User: One arginine stands out on this target. It sits in a loop beside a helix that carries a glutamate, so a binder meets both charges close together. The target is an ACT domain-containing protein from Motiliproteus, and the starting binder is an antibody Fv, with one heavy and one light variable domain.

Target sequence: MHRQMTVVSQDRPGLLVEVTSLLAEAGIDIRDLDSQEVGGQQFLKLICSDYDRGLAVLTAVGFQVIAQETVLIRLEDRPGALAQVARQLAEESVAVRGISLIQQSEGVGLVAISSDNDRRVREIFADALIN

Starting binder, heavy and light chains: VH: EVQLVESGGGLVQPGGSLRLSCAASGFTLSDYLMHWVRQAPGKGLEWVASIIAIVDFKSYADSVKGRFTISADTSKNTAYLQMNSLRAEDTAVYYCARQGGSGDEGDSLYWGQGTLVTVSS VL: DIQMTQSPSSLSASVGDRVTITCRASQSIYNRLAWYQQKPGKAPKLLIYSASSLQSGVPSRFSGSRSGTDFTLTISSLQPEDFATYYCQQNNYPRGLRVTFGQGTKVEIK

Predicted complex (target, then binder):
């Protein structure tokens, strides 16, 4: 299985050790790991031997984890930005199940979008796509 | 609002058994790391056991391993601590605690009010 | 396993005093440490998380700091409601299933 999850955190010492040690304790192998920093935020992109258990374990202990089906984009953080995203998705006939502003740093917001068509969302916002 | 209510404490003889309950509201218990923490009269806090119910992943303190069993019932949104072969040193207030939310607050605990267990002849 | 050594075990102080309480971890835990206040018959109350971050609703006279494996809780000007027992807690480093507490520091009125 090649389903990816993304841990989102402020860039801090020990994050990688925390994530990898917890998954090892739970008996979950990490098949692939990539770390990326954007705007003071760290993104750990993981492929686990057991996606569902890995997601559940990390979420249960309080990590912010973005599932593969959830689209993560960066936007200018200003009034009405989320409403504009929602309007554009509605115009494209994408049913939004959830949309939230995750992080704000120096006028840049991270937006998580859950919908009925994540591939279309990725196309619409390709220039802003993080995951 | 997150709330945790412990129950099932009481007086029990050494060698006896007792089951504690932690009823949760305001969140889905099986999705979170849950703890039992105890405090003997006049003493400090001691971690006892933890569970992530959705994946049945459990851990116990050495002092209770083999005697205590942590579990959860998802349909009742309730965690349990089954305490067997009780000893006088198990006398304590038992707290249920939930691991904190996402981000940096995730390294802290939300506490119930506790339930008293007295093990005495 | 990580041990937390908390000192002093008790102290006596007057209203207005500056109070400091220390915890030492047996190995590096980075900033993964919380401070709690507990009054008799009550559950612990969170004061500080991540070593130095003040919990919402906690007075600014409380502060936390870290130097290596040494962590300090400071009350800059002790108030009558601050007479309590204080505990440090680390989340089983790395972030896992176990938690470990210091032995506690009782702050008593002089």
């Amino acid at each position: 299985m090649h389903r990816q999850m993304t841990v989102v955190s402020q860039d801090r010492p020990g994050l990688l050790v925390e994530v990898t040690s917890l998954l090892a304790e739970a008996g979950i192998d990490i098949r692939d790991l990539d770390s990326q920093e954007v705007g003071g935020q760290q993104f750990l992109k993981l492929i686990c031997s057991d996606y569902d258990r890995g997601l559940a374990v990390l979420t249960a202990v309080g990590f912010q984890v973005i599932a593969q089906e959830t689209v993560l984009i960066r936007l200018e953080d200003r009034p009405g930005a989320l409403a504009q995203v929602a309007r554009q998705l509605a115009e494209e006939s994408v049913a939004v199940r959830g949309i939230s502003l995750i992080q704000q740093s120096e006028g840049v917001g991270l937006v998580a979008i859950s919908s009925d068509n994540d591939r279309r969302v990725r196309e619409i916002f390709a220039d802003a796509l993080i995951n | 609002e997150v709330q945790l209510v412990e129950s099932g404490g009481g007086l029990v003889q050494p060698g006896g058994s007792l089951r504690l309950s932690c009823a949760a509201s305001g969140f889905t218990l099986s999705d979170y790391l849950m703890h039992w923490v105890r405090q003997a009269p006049g003493k400090g806090l001691e971690w006892v056991a933890s569970i992530i119910a959705i994946v049945d992943f459990k851990s116990y303190a050495d002092s209770v391993k083999g005697r205590f069993t942590i579990s959860a019932d998802t349909s009742k949104n309730t965690a349990y601590l089954q305490m067997n072969s009780l000893r006088a040193e198990d006398t304590a207030v038992y707290y249920c605690a939930r691991q904190g939310g996402s981000g940096d607050e995730g390294d802290s605990l939300y506490w119930g009010q506790g339930t008293l267990v007295t093990v005495s002849s | 396993d990580i041990q937390m050594t908390q000192s002093p075990s008790s102290l006596s102080a007057s209203v207005g005093d500056r109070v400091t309480i220390t915890c030492r971890a047996s190995q590096s835990i980075y900033n993964r440490l919380a401070w709690y206040q507990q009054k008799p018959g009550k559950a612990p109350k969170l004061l500080i998380y991540s070593a130095s971050s003040l919990q919402s609703g906690v007075p600014s006279r409380f502060s936390g700091s870290r130097s290596g494996t040494d962590f300090t809780l400071t009350i800059s000007s002790l108030q009558p409601e601050d007479f309590a027992t204080y505990y440090c807690q680390q989340n089983n480093y790395p972030r896992g299933l176990r938690v470990t507490f210091g032995q506690g520091t009782k702050v008593e009125i002089k």

Counting straight along each chain, that arginine is target Arg12 and the glutamate is target Glu18. What does the binder put there?

Expert: Light Arg32, in CDR-L1, makes a salt bridge with Glu18 while sitting near Arg12, a charge of its own sign. Light Tyr30 lies against Pro13 and Gly14. The heavy chain covers a more greasy area around target Ala56, Val57, Ala60 and Val61. The structures and the outcomes are all model predictions, so an experiment could show different effects on binding.

User: Start with heavy Phe57Gly. Phe57 is in CDR-H2, and its ring rests on target Glu25 and Ala26. Keep or toss, binding-wise?

Expert: Toss; binding is predicted to worsen by a large margin, and the parent stays as it is. The model no longer settles on a reliable placement, so there are no new contacts to read. Glycine has no side chain to replace the ring, and losing that nonpolar surface is a likely reason.

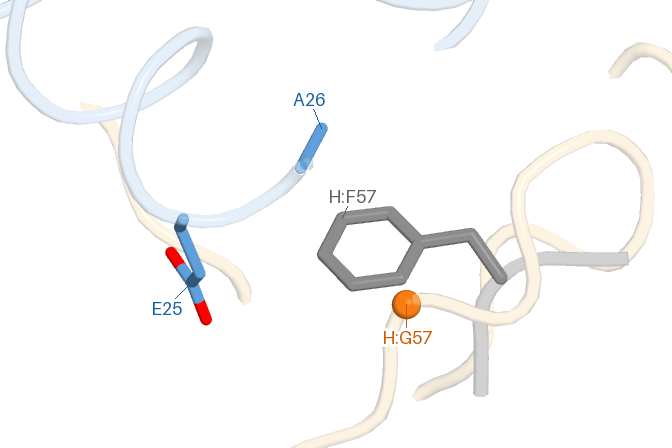
Heavy Phe57Gly, with the old side chain in gray, the new residue in orange and target Glu25 and Ala26 in blue. Only one of the repeated predictions is pictured each time, with dashes for its possible hydrogen bonds; the text goes by what most predictions agree on, which may be fewer bonds.

User: Next, a round with two edits: heavy Val55Trp + light Arg32His. Val55, in CDR-H2, touches target Arg53 and Val57, and its backbone hydrogen-bonds to Arg53. Light Arg32 holds the Glu18 salt bridge. How would you describe the impact on binding?

Expert: Negative, most likely, and strongly so in the predictions. The parent is unchanged. Again the modelled complex is too uncertain to say what either new residue touches. Tryptophan is much bulkier than valine, and histidine is a less dependable positive charge than arginine. Either change could hurt, but the round can't separate them.

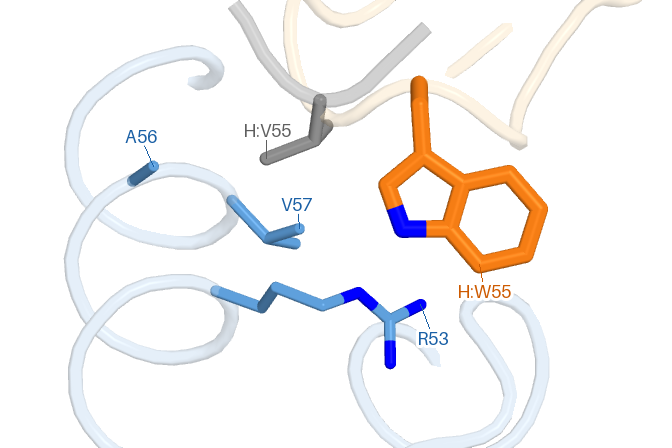
Heavy Val55Trp beside target Arg53, Ala56 and Val57.

User: Now heavy Leu33Ala. Leu33 is in CDR-H1. Its backbone shares a hydrogen bond with the backbone of target Ala60, and its side chain lies against Val61. Does this edit leave the binding affinity intact?

Expert: No, affinity is predicted to increase, so Leu33Ala joins the parent. Ala33 keeps the backbone hydrogen bond to Ala60 but gives up the contact with Val61. The contacts alone don't explain a gain. One inference is that the smaller side chain eases crowding.

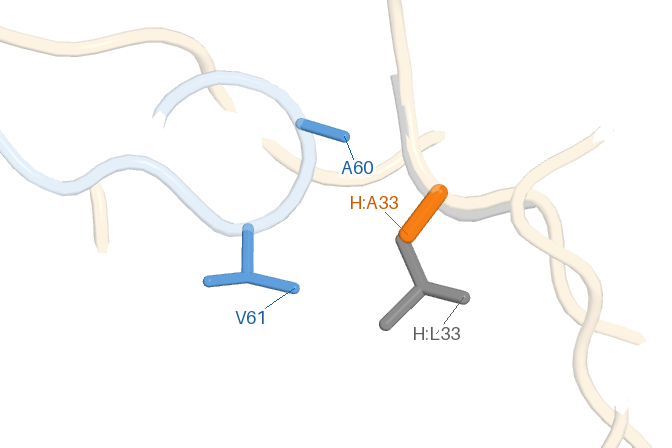
Heavy Leu33Ala next to target Ala60 and Val61.

User: On to the light chain, with Tyr30Asp. In the current parent, Tyr30 of CDR-L1 lies against target Gln10 and Arg12. What does the edit do to the strength of the complex?

Expert: It weakens it, by the model's estimate, and the parent stands. Asp30 does form a salt bridge with Arg12 and still touches it, but the contact with Gln10 is gone. The new charge pairing apparently doesn't make up for the lost aromatic surface.

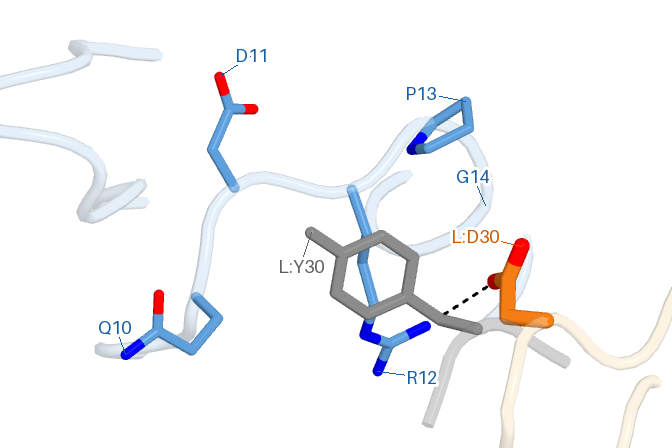
Light Tyr30Asp near target Gln10, Asp11, Arg12, Pro13 and Gly14.

User: Another pair: light Arg32Tyr + light Asn92Glu. Arg32 now sits near target Arg12 without a listed salt bridge, and Asn92, in CDR-L3, rests on Glu18. Keep or toss, binding-wise?

Expert: Toss; binding is predicted to worsen, and neither edit is carried forward. Tyr32 gains a hydrogen bond to target Ser9 and lies against Arg12, while Glu92 has no lasting contact. On the heavy chain, Ile54 gains contact with Ala56, but Ile52 loses Val57 and Phe57 loses Ala26. A negative charge at light 92 would suit nearby Glu18 poorly, which may contribute, though the two edits can't be told apart.

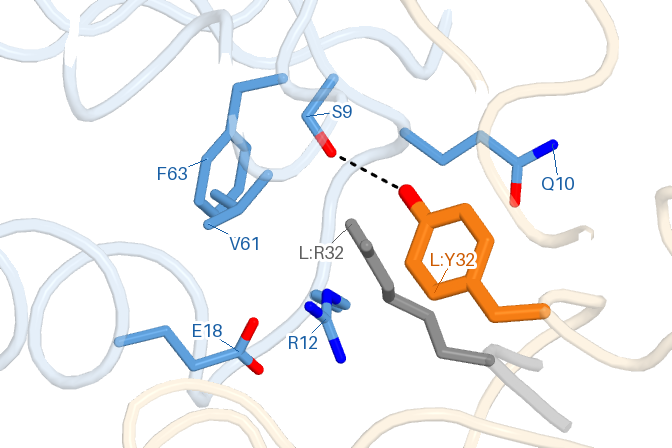
Light Arg32Tyr among target Ser9, Gln10, Arg12, Glu18, Val61 and Phe63.

User: Back to light Tyr30, still against target Gln10 and Arg12, this time as Tyr30Lys. How would you describe the impact on binding?

Expert: Negative, most likely, with a large predicted loss. The parent keeps its tyrosine. Lys30 reaches Arg12 and Pro13 but no longer Gln10. Lysine removes the aromatic ring, as aspartate did, and also brings a positive charge up to Arg12, which probably adds repulsion.

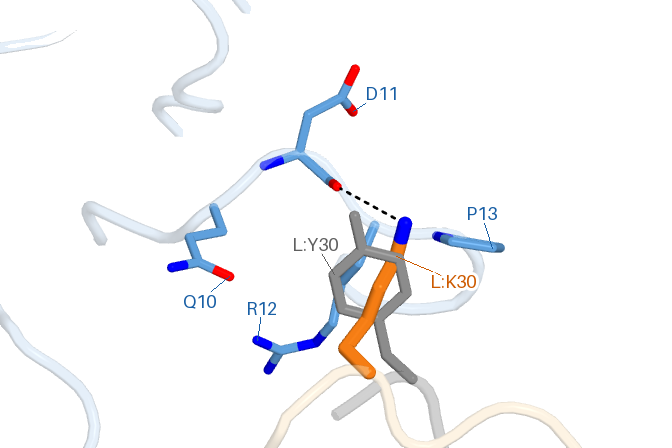
Light Tyr30Lys near target Gln10, Asp11, Arg12 and Pro13.

User: What about heavy Ile54Leu? Ile54, in CDR-H2, only grazes target Ala56. Does the edit leave the binding affinity intact?

Expert: No, affinity is predicted to increase, and Leu54 enters the parent alongside Ala33. Leu54 now sits firmly against Ala56, although neighboring heavy Val55 loses its contact with Val57. The two side chains are equally greasy and the same size, so the difference in shape probably matters here.

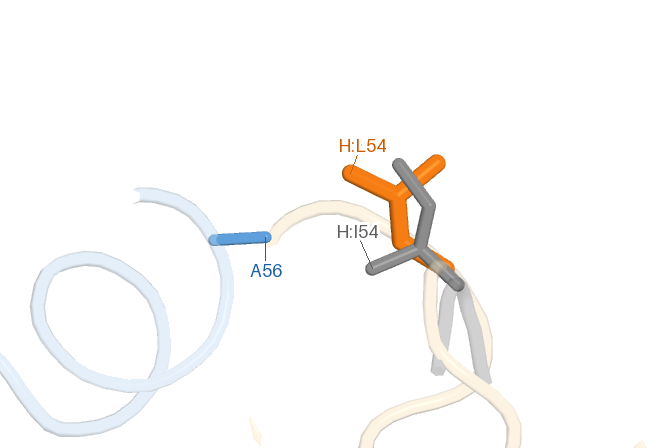
Heavy Ile54Leu facing target Ala56.

User: Next is light Gly96Asn. Gly96 is in CDR-L3 and lightly brushes target Ser21, Leu22 and Glu25. What does the edit do to the strength of the complex?

Expert: The model expects it to weaken the complex, so the parent holds. Asn96 still only brushes Leu22 and Glu25. Around it, light Asn92 loses contact with Glu18, and light Tyr93 loses both its backbone hydrogen bond to Glu18 and its contact with Leu22. A side chain where there was none may be disturbing the loop.

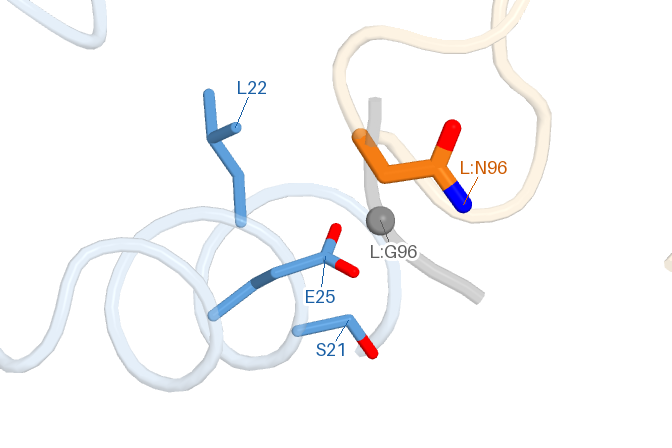
Light Gly96Asn near target Ser21, Leu22 and Glu25.

User: Then heavy Ser102Leu. Ser102 is in CDR-H3 and lies against target Gln64. Keep or toss, binding-wise?

Expert: Toss; binding is predicted to worsen, and Ser102 stays in the parent. Leu102 touches Gln64 too. Elsewhere the light chain trades contacts: Tyr30 moves from Arg12 to Pro13 and Gly14, Arg32 regains a salt bridge with Glu18, and Tyr93 loses its backbone hydrogen bond to Glu18 and its contact with Leu22. That mixed tally doesn't settle the matter. Greasy leucine is a poorer match for polar Gln64, which may be part of it.

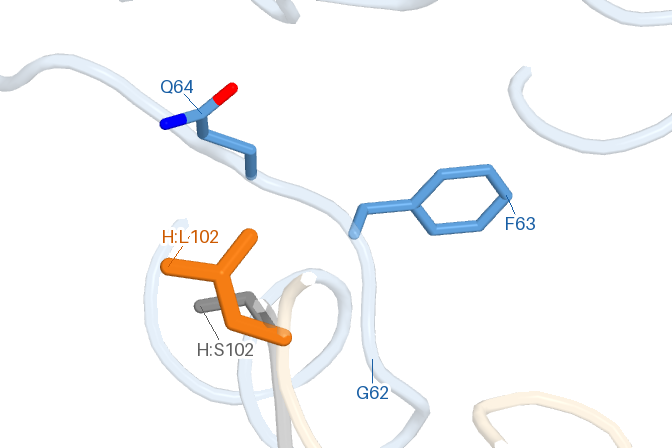
Heavy Ser102Leu near target Gly62, Phe63 and Gln64.

User: Now light Asn31Asp + light Asn92Phe. Asn31, in CDR-L1, has no lasting contact with the target, and Asn92 rests on Glu18. How would you describe the impact on binding?

Expert: Positive, most likely, and both edits join the parent. Asp31 forms a salt bridge with target Arg12, and Phe92 covers Val17 as well as Glu18. The binder also shifts on the target. Light Tyr30 moves from Arg12 onto Pro13 and Gly14, and the side chain of light Arg32 hydrogen-bonds to the backbone of Pro13. In exchange, heavy Phe57 loses Glu25 and light Tyr93 loses its backbone hydrogen bond to Glu18. Opposite charge at Arg12 and more nonpolar surface at Val17 both make sense, but the gain belongs to the pair.

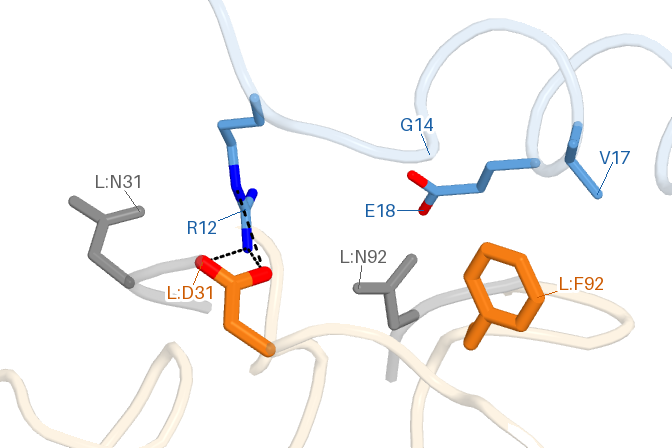
Light Asn31Asp and Asn92Phe with target Arg12, Gly14, Val17 and Glu18.

User: Try heavy Lys58Ile. Lys58 is in CDR-H2, with no lasting contact with the target. Does the edit leave the binding affinity intact?

Expert: Yes, affinity is predicted to stay about the same, and the parent is left alone. Ile58 makes no lasting contact either. Light Leu97 loses its touch on target Ala26, with no visible cost. A residue that doesn't meet the target has little direct way to change binding.

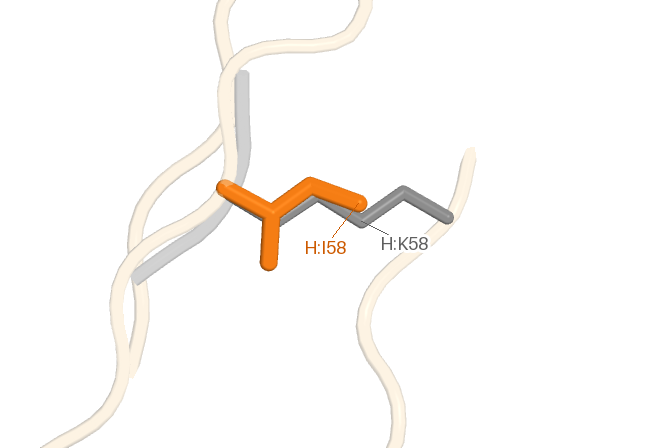
Heavy Lys58Ile, with no target residue close enough to be drawn.

User: And heavy Glu105Pro? Glu105 is in CDR-H3, also without a lasting contact. What does the edit do to the strength of the complex?

Expert: Nothing notable, according to the prediction, so the parent stays put. Pro105 is just as clear of the target, which fits the flat result.

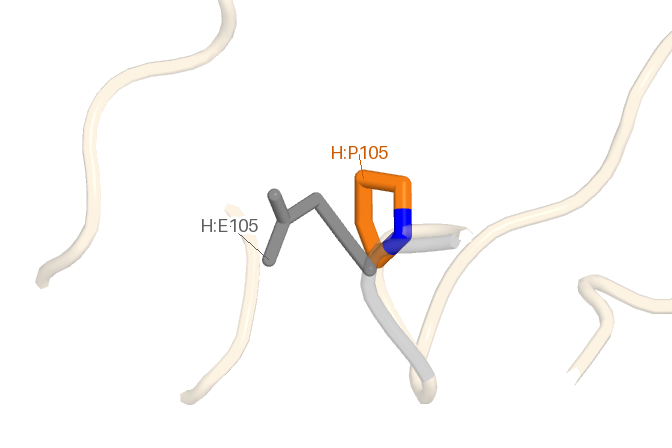
Heavy Glu105Pro, with no target residue close enough to be drawn.

User: Another combined round: heavy Leu109Phe + light Pro94Ser. Leu109, in CDR-H3, has no lasting contact with the target, while Pro94, in CDR-L3, lies against Glu25. Keep or toss, binding-wise?

Expert: Either. Binding is predicted to be about unaffected, and the parent is retained. Phe109 remains out of contact, and Ser94 only skims target Ser21. Heavy Phe57 regains Glu25, and light Tyr93 gains a backbone hydrogen bond to Glu18 and contact with it, but loses Ser21. At Arg12, the Asp31 salt bridge and a hydrogen bond from light Ser50 disappear. Gains and losses may roughly cancel.

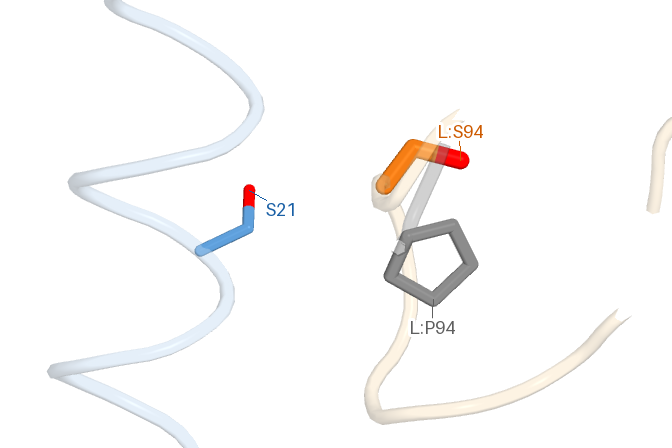
Light Pro94Ser near target Ser21, with the old binder laid onto the new pose.

User: Take light Pro94Ser alone, then, with Pro94 again against target Glu25. How would you describe the impact on binding?

Expert: Negligible, most likely, so the parent keeps its proline. Ser94 again just skims Ser21. The same two Arg12 contacts vanish, and Tyr93 again loses Ser21. In return, heavy Phe57 reaches Glu25, light Phe92 reaches Gly14, and the Tyr93 backbone hydrogen bond to Glu18 comes back. A similar trade-off is the likely explanation.

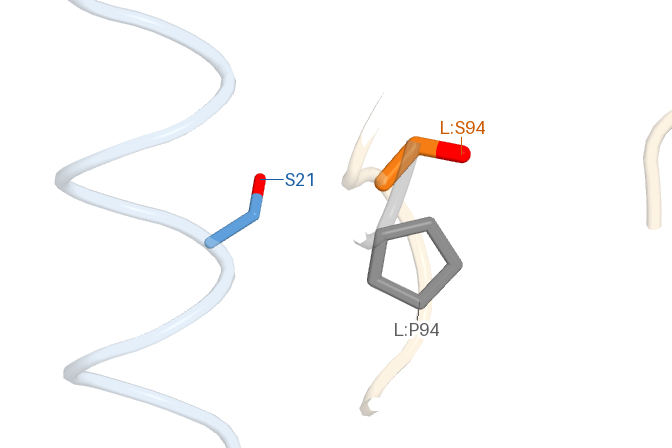
Light Pro94Ser on its own near target Ser21, with the old binder laid onto the new pose.

User: Consider heavy Gly101His. Gly101 is in CDR-H3 and just grazes target Gly62. Does the edit leave the binding affinity intact?

Expert: Yes, affinity is predicted to be about intact, and the parent doesn't change. His101 rests more fully on Gly62, yet that brings no predicted gain. The contacts don't say why.

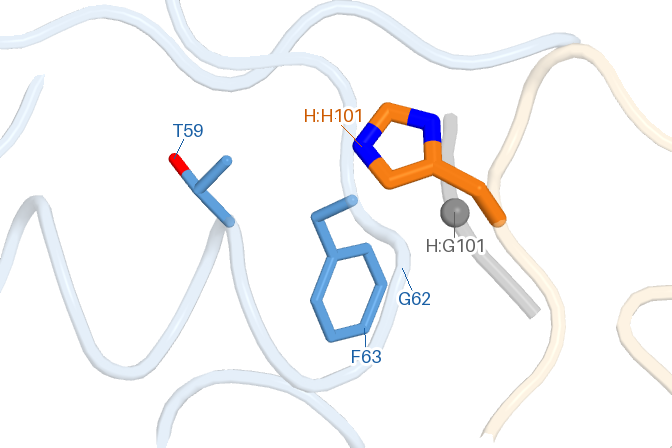
Heavy Gly101His near target Thr59, Gly62 and Phe63.

User: Which design comes out on top, and what does it look like?

Expert: The parent from the Asn31Asp + Asn92Phe round. It carries heavy Leu33Ala and Ile54Leu with light Asn31Asp and Asn92Phe, and is predicted to bind far better than the start. The model is moderately confident in its interface.

Final binder, heavy and light chains: VH: EVQLVESGGGLVQPGGSLRLSCAASGFTLSDYAMHWVRQAPGKGLEWVASIIALVDFKSYADSVKGRFTISADTSKNTAYLQMNSLRAEDTAVYYCARQGGSGDEGDSLYWGQGTLVTVSS VL: DIQMTQSPSSLSASVGDRVTITCRASQSIYDRLAWYQQKPGKAPKLLIYSASSLQSGVPSRFSGSRSGTDFTLTISSLQPEDFATYYCQQNFYPRGLRVTFGQGTKVEIK

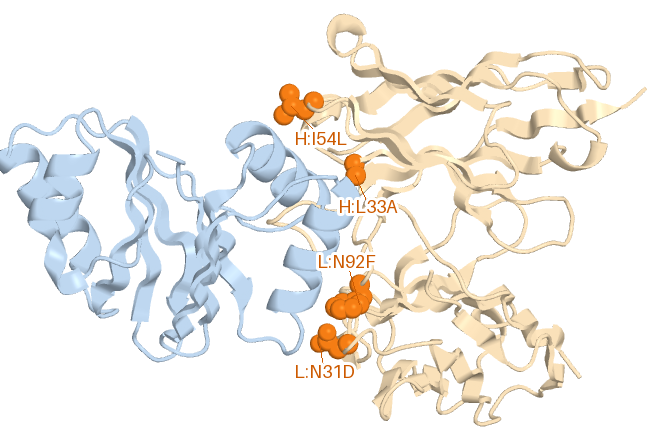
The whole final complex, with the target in pale blue, the binder in pale orange and the side chains that differ from the start as orange spheres.

User: So what does this target want from a binder?

Expert: The predictions favor a light chain that handles the charges and a heavy chain that fits closely against the small nonpolar residues.

Around target Arg12, they favor an aromatic residue at light 30: both aspartate and lysine lose there, lysine more heavily. An acid seems better placed at light 31, where Asp31 pairs with Arg12. Light 92 seems to suit a nonpolar aromatic over Val17 and Glu18. Those two gains came together, so neither is proven alone. Keeping arginine at light 32 is sensible, since it pairs with Glu18 in the final model, but both replacements were tested alongside other edits. Light Arg95 and Arg98 also form salt bridges, with Glu18 and Glu25, though neither was varied.

On the heavy chain, a small residue at 33 keeps the backbone bond to Ala60, and leucine at 54 covers Ala56. Phe57 shouldn't be cut back to glycine, even though its contacts come and go between models. Bulk at heavy 55 is a risk, not a settled failure. Serine is favored over leucine at heavy 102, and glycine over asparagine at light 96.

Heavy 58, 101 and 105 and light 94 tolerated the edits tried, so they look like poor places to seek large gains. And a new contact isn't enough by itself: Asp30 gained a salt bridge and still lost ground in the predictions.